# Side-chain replacements in a nanobody against a DUF559 domain-containing protein

The target was a DUF559 domain-containing protein from Microbacteriaceae, possibly a single domain of it: METRLRLHLRDARLPEPQVNAPIEDLYGEFVALGDLVYPEHRVVVEYDGGHHRTIEDQYNRDIDREYKIRSVGWELIRLNKSHLRNRAAVAKARVAAALDARACK

The starting binder was a nanobody (VHH), numbered sequentially along its chain: EVQLVESGGGLVQPGGSLRLSCTASGMISSVNVMGWYRQAPGNQRELAATITNGGRAYYADSVKGRFTISRDKNTVYLQMNSLKPEDTAVYYCHLDQRPPYYPFEQYWGQGTQVTVSS

In silico complex, binder last:
């Protein structure tokens, strides 16, 4: 439920992310599409709904995708439904901590 | 290995105040969240307050306006004012951190009892 997640981040007064936006390396080359993207901080937030028709396919894509994104200097914050409990307090805090750690100019 | 050391619990009358503290030691990642959860008898553990390494604080509705979380490096404080019997619980210090290239990892203190009773 990436729409619910985006609304929670707004409720936390965090910056508005770009939705379904490209993740680029330092040279501007396309790396991946991200669910909720903060280009200036190089943070991407993704919701993992959990269920997949083939566990092996999901596992392989998740490993390769996460490695690729992180290898080019981005932080990937992957969240699931448990992180949305309690008005998404865990989700809010994790994204805020990642943004705070990357708030240099 | 990270260790969390808590202090400051106790017995207090309604309307009173307590200040909890917790220090995290060990390898602490730059992306981290510290905070306090609480658990009353028969209930699930619930968030009271969190604060990021950058100083952004988040509160449960039940404590907003009465509790203030603050942080100095790896030490977190919870100032609890206007305490009510409903605040009676074991309060657990919590660290949620993101090491480079690893998933988030969580650490819990052993808990400190807060009792609000006349």

The site centred on an alanine-rich target helix spanning A89 to A101, whose small side chains lay among the charged K92, R94 and D100. A neighbouring strand, E75 to R78, extended the surface, with R70 and R87 nearby. All structures and effects on binding described here were computed, and none was measured in the laboratory.

## Round 1: D96N/Y101E

In the binder's CDR3, D96 formed a salt bridge with target R94, while Y101 grazed target R70. Replacing both was predicted to weaken binding. The variant had no reliable placement on the target. Neutral asparagine cannot keep a salt bridge, a plausible cost, although Y101E may also have contributed.

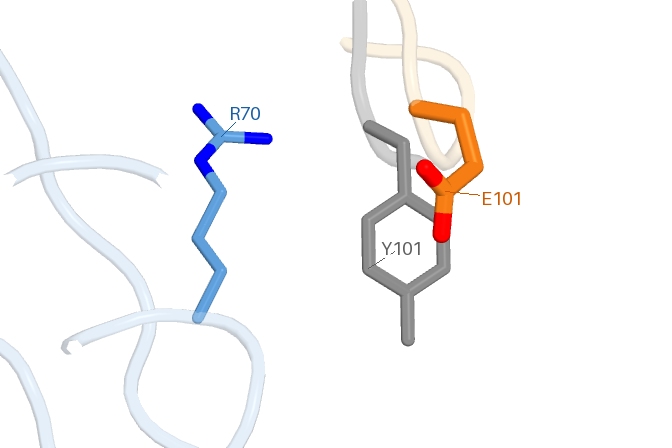
Y101E laid onto the earlier pose near target R70, with the old side chain gray, the new one orange and target residues blue. Each close-up shows one of several predicted models, with close polar atoms joined by dashes; some don't hold up in repeat predictions, and the text doesn't count them.

## Round 2: T50A/R56Q

Both replacements fell in CDR2, where T50 brushed target A93, and R56 lay against target L14 and paired with target D100. The combination was predicted to be damaging. No dependable pose emerged, perhaps because glutamine lacked the charge to complement the aspartate.

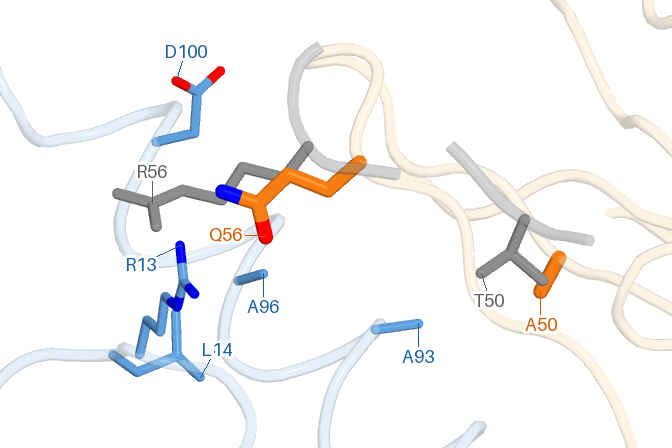
R56Q and T50A with target L14, A93, A96 and D100.

## Round 3: G54R

G54 of CDR2 made only marginal contact with target D100. An arginine here was predicted to weaken binding, and the complex became uncertain. Despite the attractive charge pairing, the long side chain may not have fitted this arrangement, or the loop may have needed glycine's flexibility.

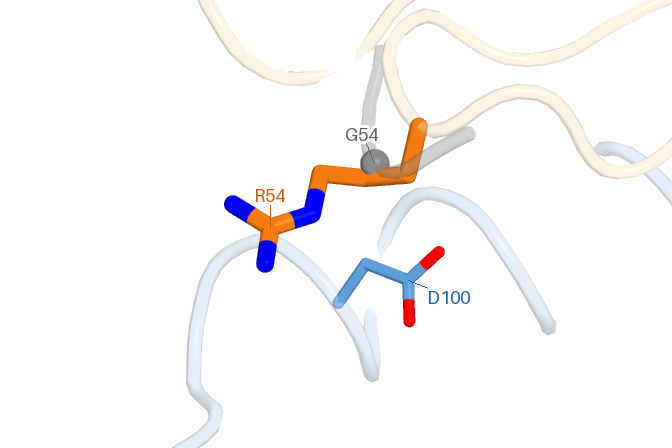
G54R beside target D100.

## Round 4: T52N/R56N

T52 in CDR2 rested against target A96 and A97 and hydrogen-bonded to target D100, the salt-bridge partner of binder R56. Two asparagines were predicted to be damaging. Their contacts could not be established, but the pair altered both polar links to that aspartate, a likely liability.

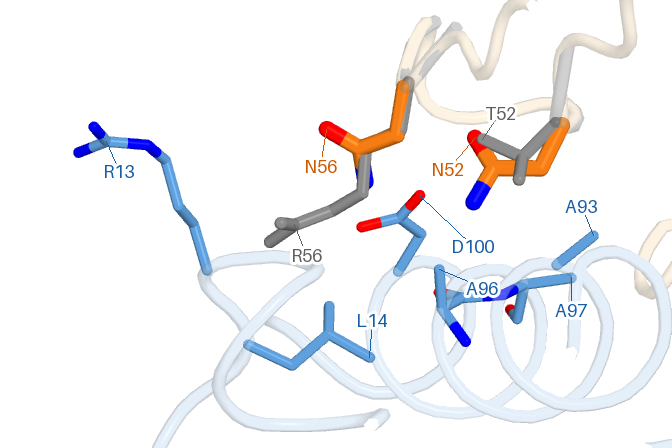
T52N and R56N laid onto the earlier pose, with target L14, A96, A97 and D100.

## Round 5: Y58R

The ring of Y58 in CDR2 covered target A12, K92, A93 and A96. Arginine was predicted to weaken binding and left the pose unresolved. A flexible cation was probably a poor substitute for a flat ring on a patch of alanines bordered by lysine.

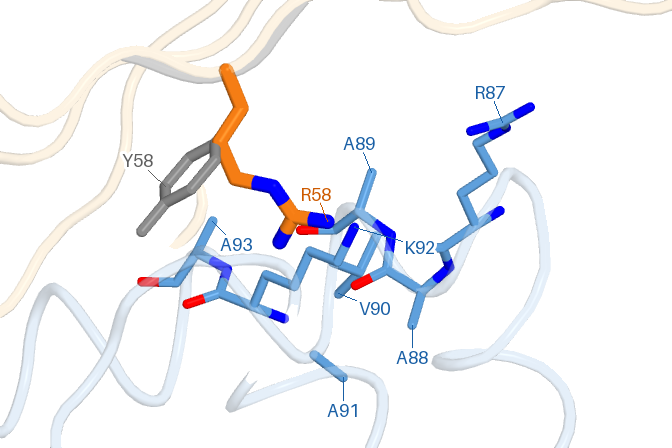
Y58R with the target stretch from R87 to A93.

## Round 6: Y58F/F104L

This round paired a change at the same tyrosine with one at CDR3 F104, which lay against target I77 and R94. Predicted binding was about unchanged, so the pair was tolerated but not retained. F58 contacted target A12, A89, K92 and A93, suggesting that the hydroxyl was dispensable, while L104 only skimmed target R94. Binder D61 lost its packing against target R87, and binder R98 its salt bridge to target E66.

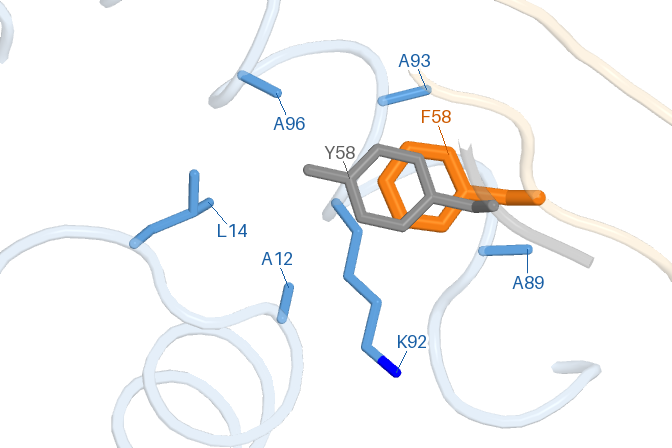
Y58F with target A12, A89, K92, A93 and A96.

## Round 7: V33E/Y58L

V33 in CDR1 touched target A93, which also lay under binder Y58. Replacing the two was predicted to be damaging. No credible complex resulted. Placing a carboxylate against alanine and giving up the aromatic ring were both possible causes.

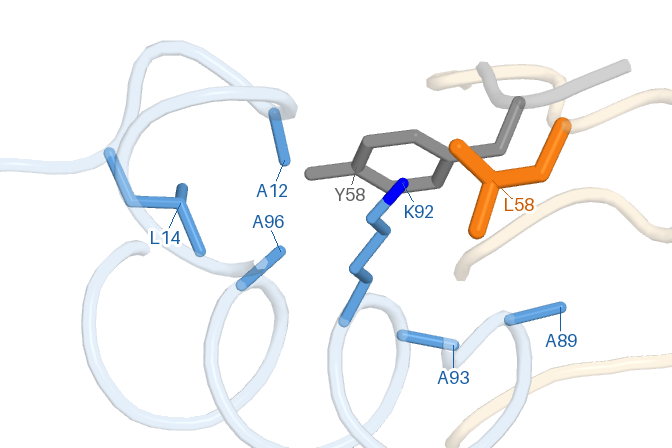
Y58L with target A12, A89, K92, A93 and A96.

## Round 8: V33I/G54R

The binder still had V33 against target A93 and G54 at the edge of target D100. Together, the replacements were predicted to strengthen binding, and the variant became the best design so far.

The pose shifted. I33 reached target A93, R94 and A97, and R54 lay against target D100. Binder V31 traded target A98 for A101, Y58 traded target A12 for A89, R56 left target L14, and R98 approached the like-charged target R102. Since G54R alone had been unfavorable, isoleucine made the difference in this pairing, perhaps by seating the binder so that the arginine fitted.

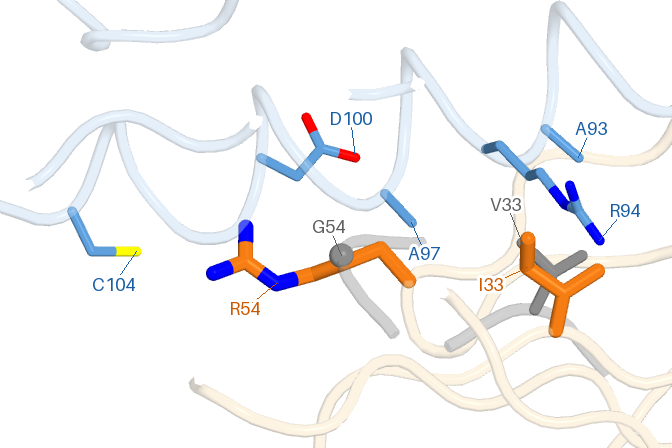
V33I and G54R with target A93, R94, A97 and D100.

## Round 9: Y58V/F104Y

In the shifted pose, binder Y58 covered target A89, K92 and A93, and F104 leaned on target R94. This pair of replacements was predicted to weaken binding severely, leaving no trustworthy pose. Valine may have been too short to span the helix patch, though the added hydroxyl at 104 could have shared the blame.

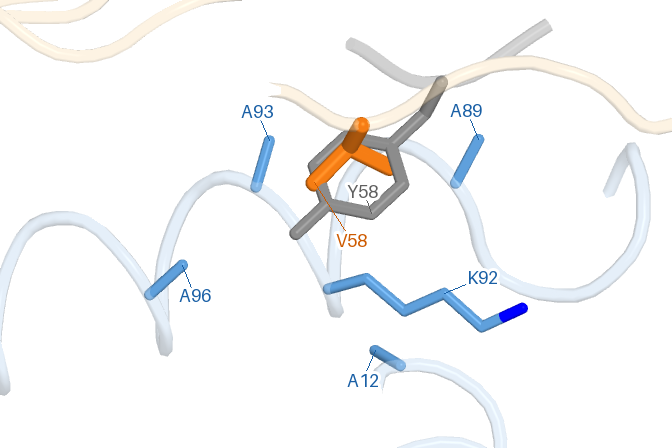
Y58V with target A12, A89, K92, A93 and A96.

## Round 10: R56N

Binder R56 had kept its salt bridge to target D100. Asparagine, this time introduced alone, was predicted to be highly damaging. N56 merely brushed target A96, and packing was lost between binder V31 and target A101 and between binder D61 and target R87. The long, charged side chain appeared to anchor the interface, consistent with rounds 2 and 4.

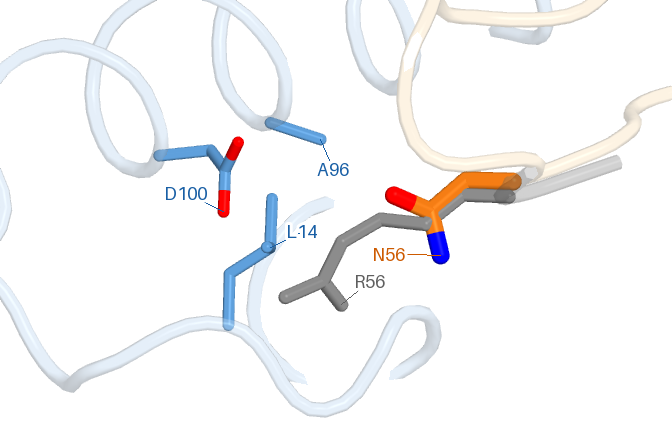
R56N with target L14, A96 and D100.

## Round 11: R98E/F104D

In CDR3, R98 formed a salt bridge with target E75 but sat near target R102, while F104 contacted target R94. Two acidic replacements were predicted to weaken binding greatly. The binder could not be placed with confidence. Glutamate may have been repelled by target E75, and aspartate offered none of phenylalanine's nonpolar surface.

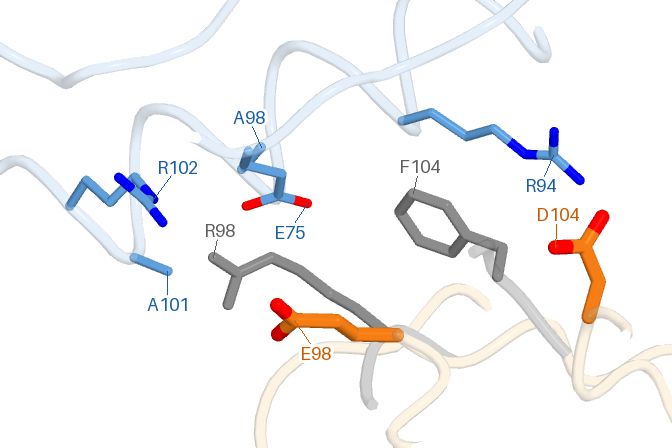
R98E and F104D laid onto the earlier pose, with target E75, R94 and R102.

## Round 12: Y58I/Y101K

Binder Y58 lay across target A89, K92 and A93, whereas Y101 had no persistent partner. The double replacement was predicted to be very damaging, and no settled pose was found. Hydrophobicity without a ring again seemed insufficient at 58, although the lysine's effect could not be separated.

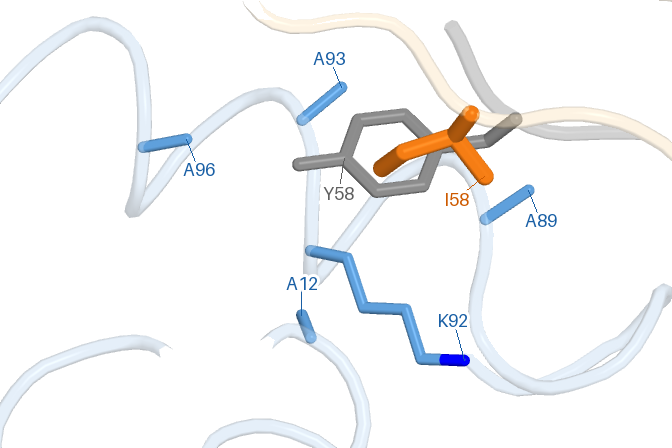
Y58I with target A12, A89, K92, A93 and A96.

## Round 13: S30R/V31I

In CDR1, S30 made no lasting contact and V31 touched target A97 and A101. Enlarging both was predicted to be advantageous, and the pair was carried forward. R30 lay against target A101 and hydrogen-bonded to its backbone, while I31 contacted target E75, A97, A98 and A101. Fuller coverage of the helix end probably helped, though neither replacement was tested alone. Binder R98 moved from target R102 to target R70 and gained a hydrogen bond to the backbone of target L76.

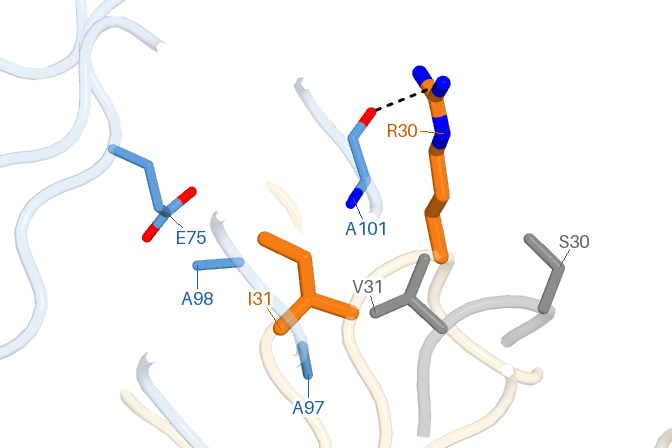
V31I and S30R with target E75, A97, A98 and A101.

## Round 14: Y58F/P103D

Binder Y58 still covered target A89, K92 and A93, and P103 in CDR3 had no regular partner. These replacements were predicted to strengthen binding and joined the best design so far. F58 kept the tyrosine's contacts, D103 sat near the like-charged target E66, and binder R98 and Y101 lost their packing against target R70. The contacts did not explain the gain.

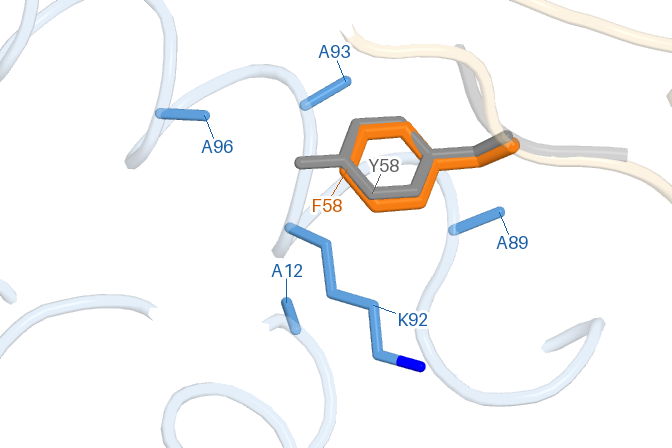
Y58F with target A12, A89, K92, A93 and A96.

## Round 15: R54E/R98D

Binder R54 rested against target D100. Binder R98 paired with target E75 and bonded to the backbone of target L76, close to target R70. Reversing both charges was predicted to weaken binding sharply. The pose became indeterminate, plausibly because each new carboxylate would have faced an acidic target residue.

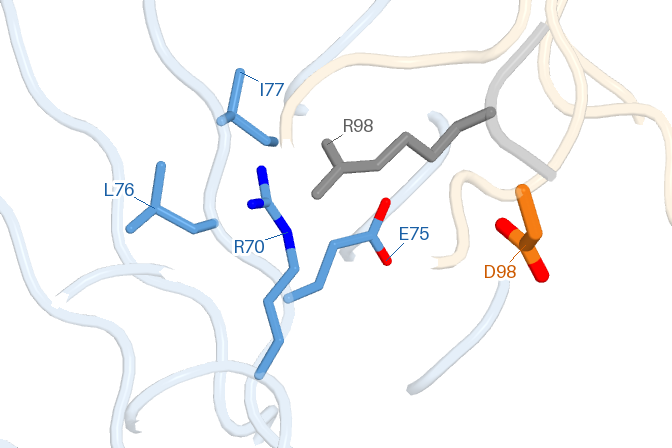
R98D with target R70, E75, L76 and I77.

## Round 16: R98L

Binder R98 still held its links to target E75 and L76, alongside the positive charge of target R70. Leucine was predicted to be advantageous and was retained. L98 made only light contact with target E75, L76 and I77, but binder Y101 regained target R70, and D103 formed a salt bridge with target R78. Removing a repulsion and letting CDR3 settle apparently outweighed the lost polar bonds.

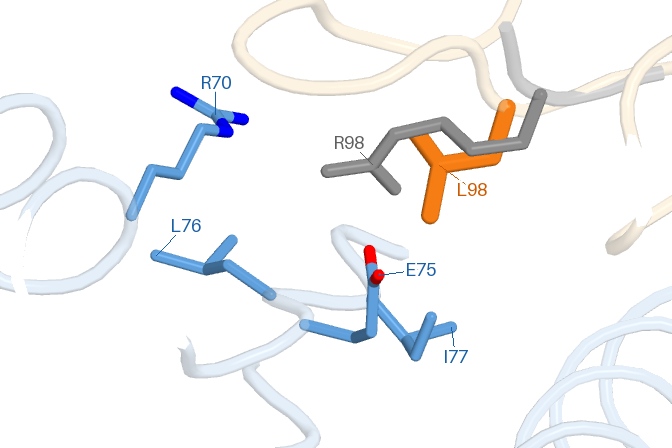
R98L with target R70, E75, L76 and I77.

## Round 17: L98G/F104Y

Binder L98 lightly touched the target strand from E75 to I77, and F104 lay against target I77 and R94. Replacing both was predicted to weaken binding substantially. G98 had no stable contact, whereas Y104 kept both partners. Glycine may have loosened CDR3, but F104Y had also been present in round 9, and a penalty from its hydroxyl could not be excluded.

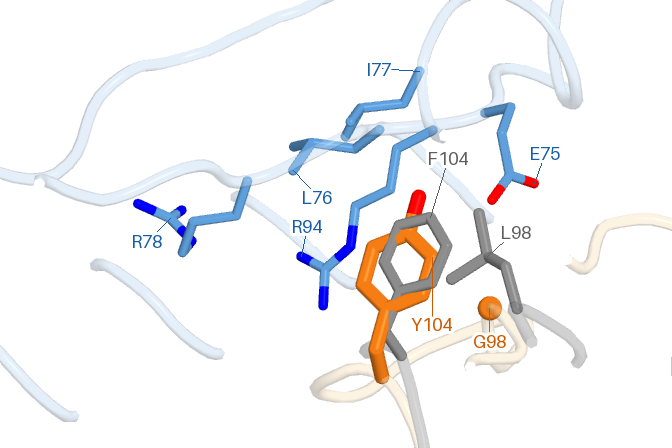
F104Y and L98G with target E75, L76, I77, R78 and R94.

## The final design

The best design overall came from round 16 and carried S30R/V31I/V33I/G54R/Y58F/R98L/P103D. It had a confidently modelled interface and was predicted to bind far better than the starting nanobody.

Its sequence was: EVQLVESGGGLVQPGGSLRLSCTASGMISRINIMGWYRQAPGNQRELAATITNRGRAFYADSVKGRFTISRDKNTVYLQMNSLKPEDTAVYYCHLDQLPPYYDFEQYWGQGTQVTVSS

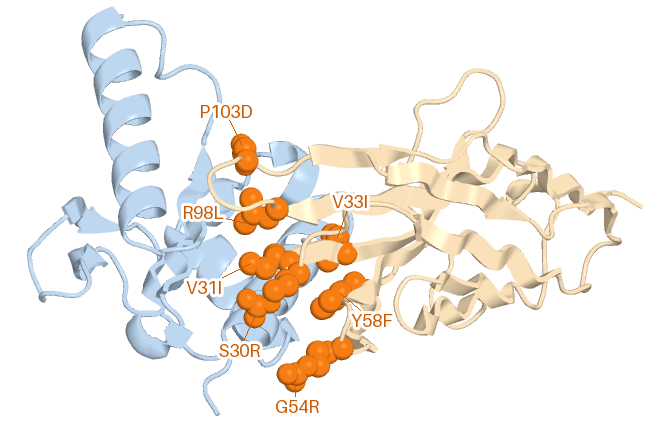
The whole final complex, with the target pale blue, the binder pale orange and side chains that differ from the start as orange spheres.

## What the target wants from a binder

The predictions favored nonpolar coverage of the target's alanine-rich helix: isoleucines at binder positions 31 and 33, with T52 alongside, and an aromatic ring at 58 over target A89, K92 and A93. Binder F104 covered target I77 and R94, and Y101 met target R70.

Around this core, the favored design placed complementary charges. Binder R56 opposite target D100 had the clearest support, while binder D61, D96 and D103 paired with target R87, R94 and R78, respectively. Binder R30 bonded to the backbone at the helix end, and R54 was favorable only in the company of I33. At binder position 98, leucine was preferred to arginine despite making fewer polar bonds.

The predictions argued against removing the charge at 56, giving up the ring at 58, putting acids at 33, 54 or 98, and using glycine at 98. Only R56N and Y58R among these were tested alone, so the remaining cautions rested on paired replacements.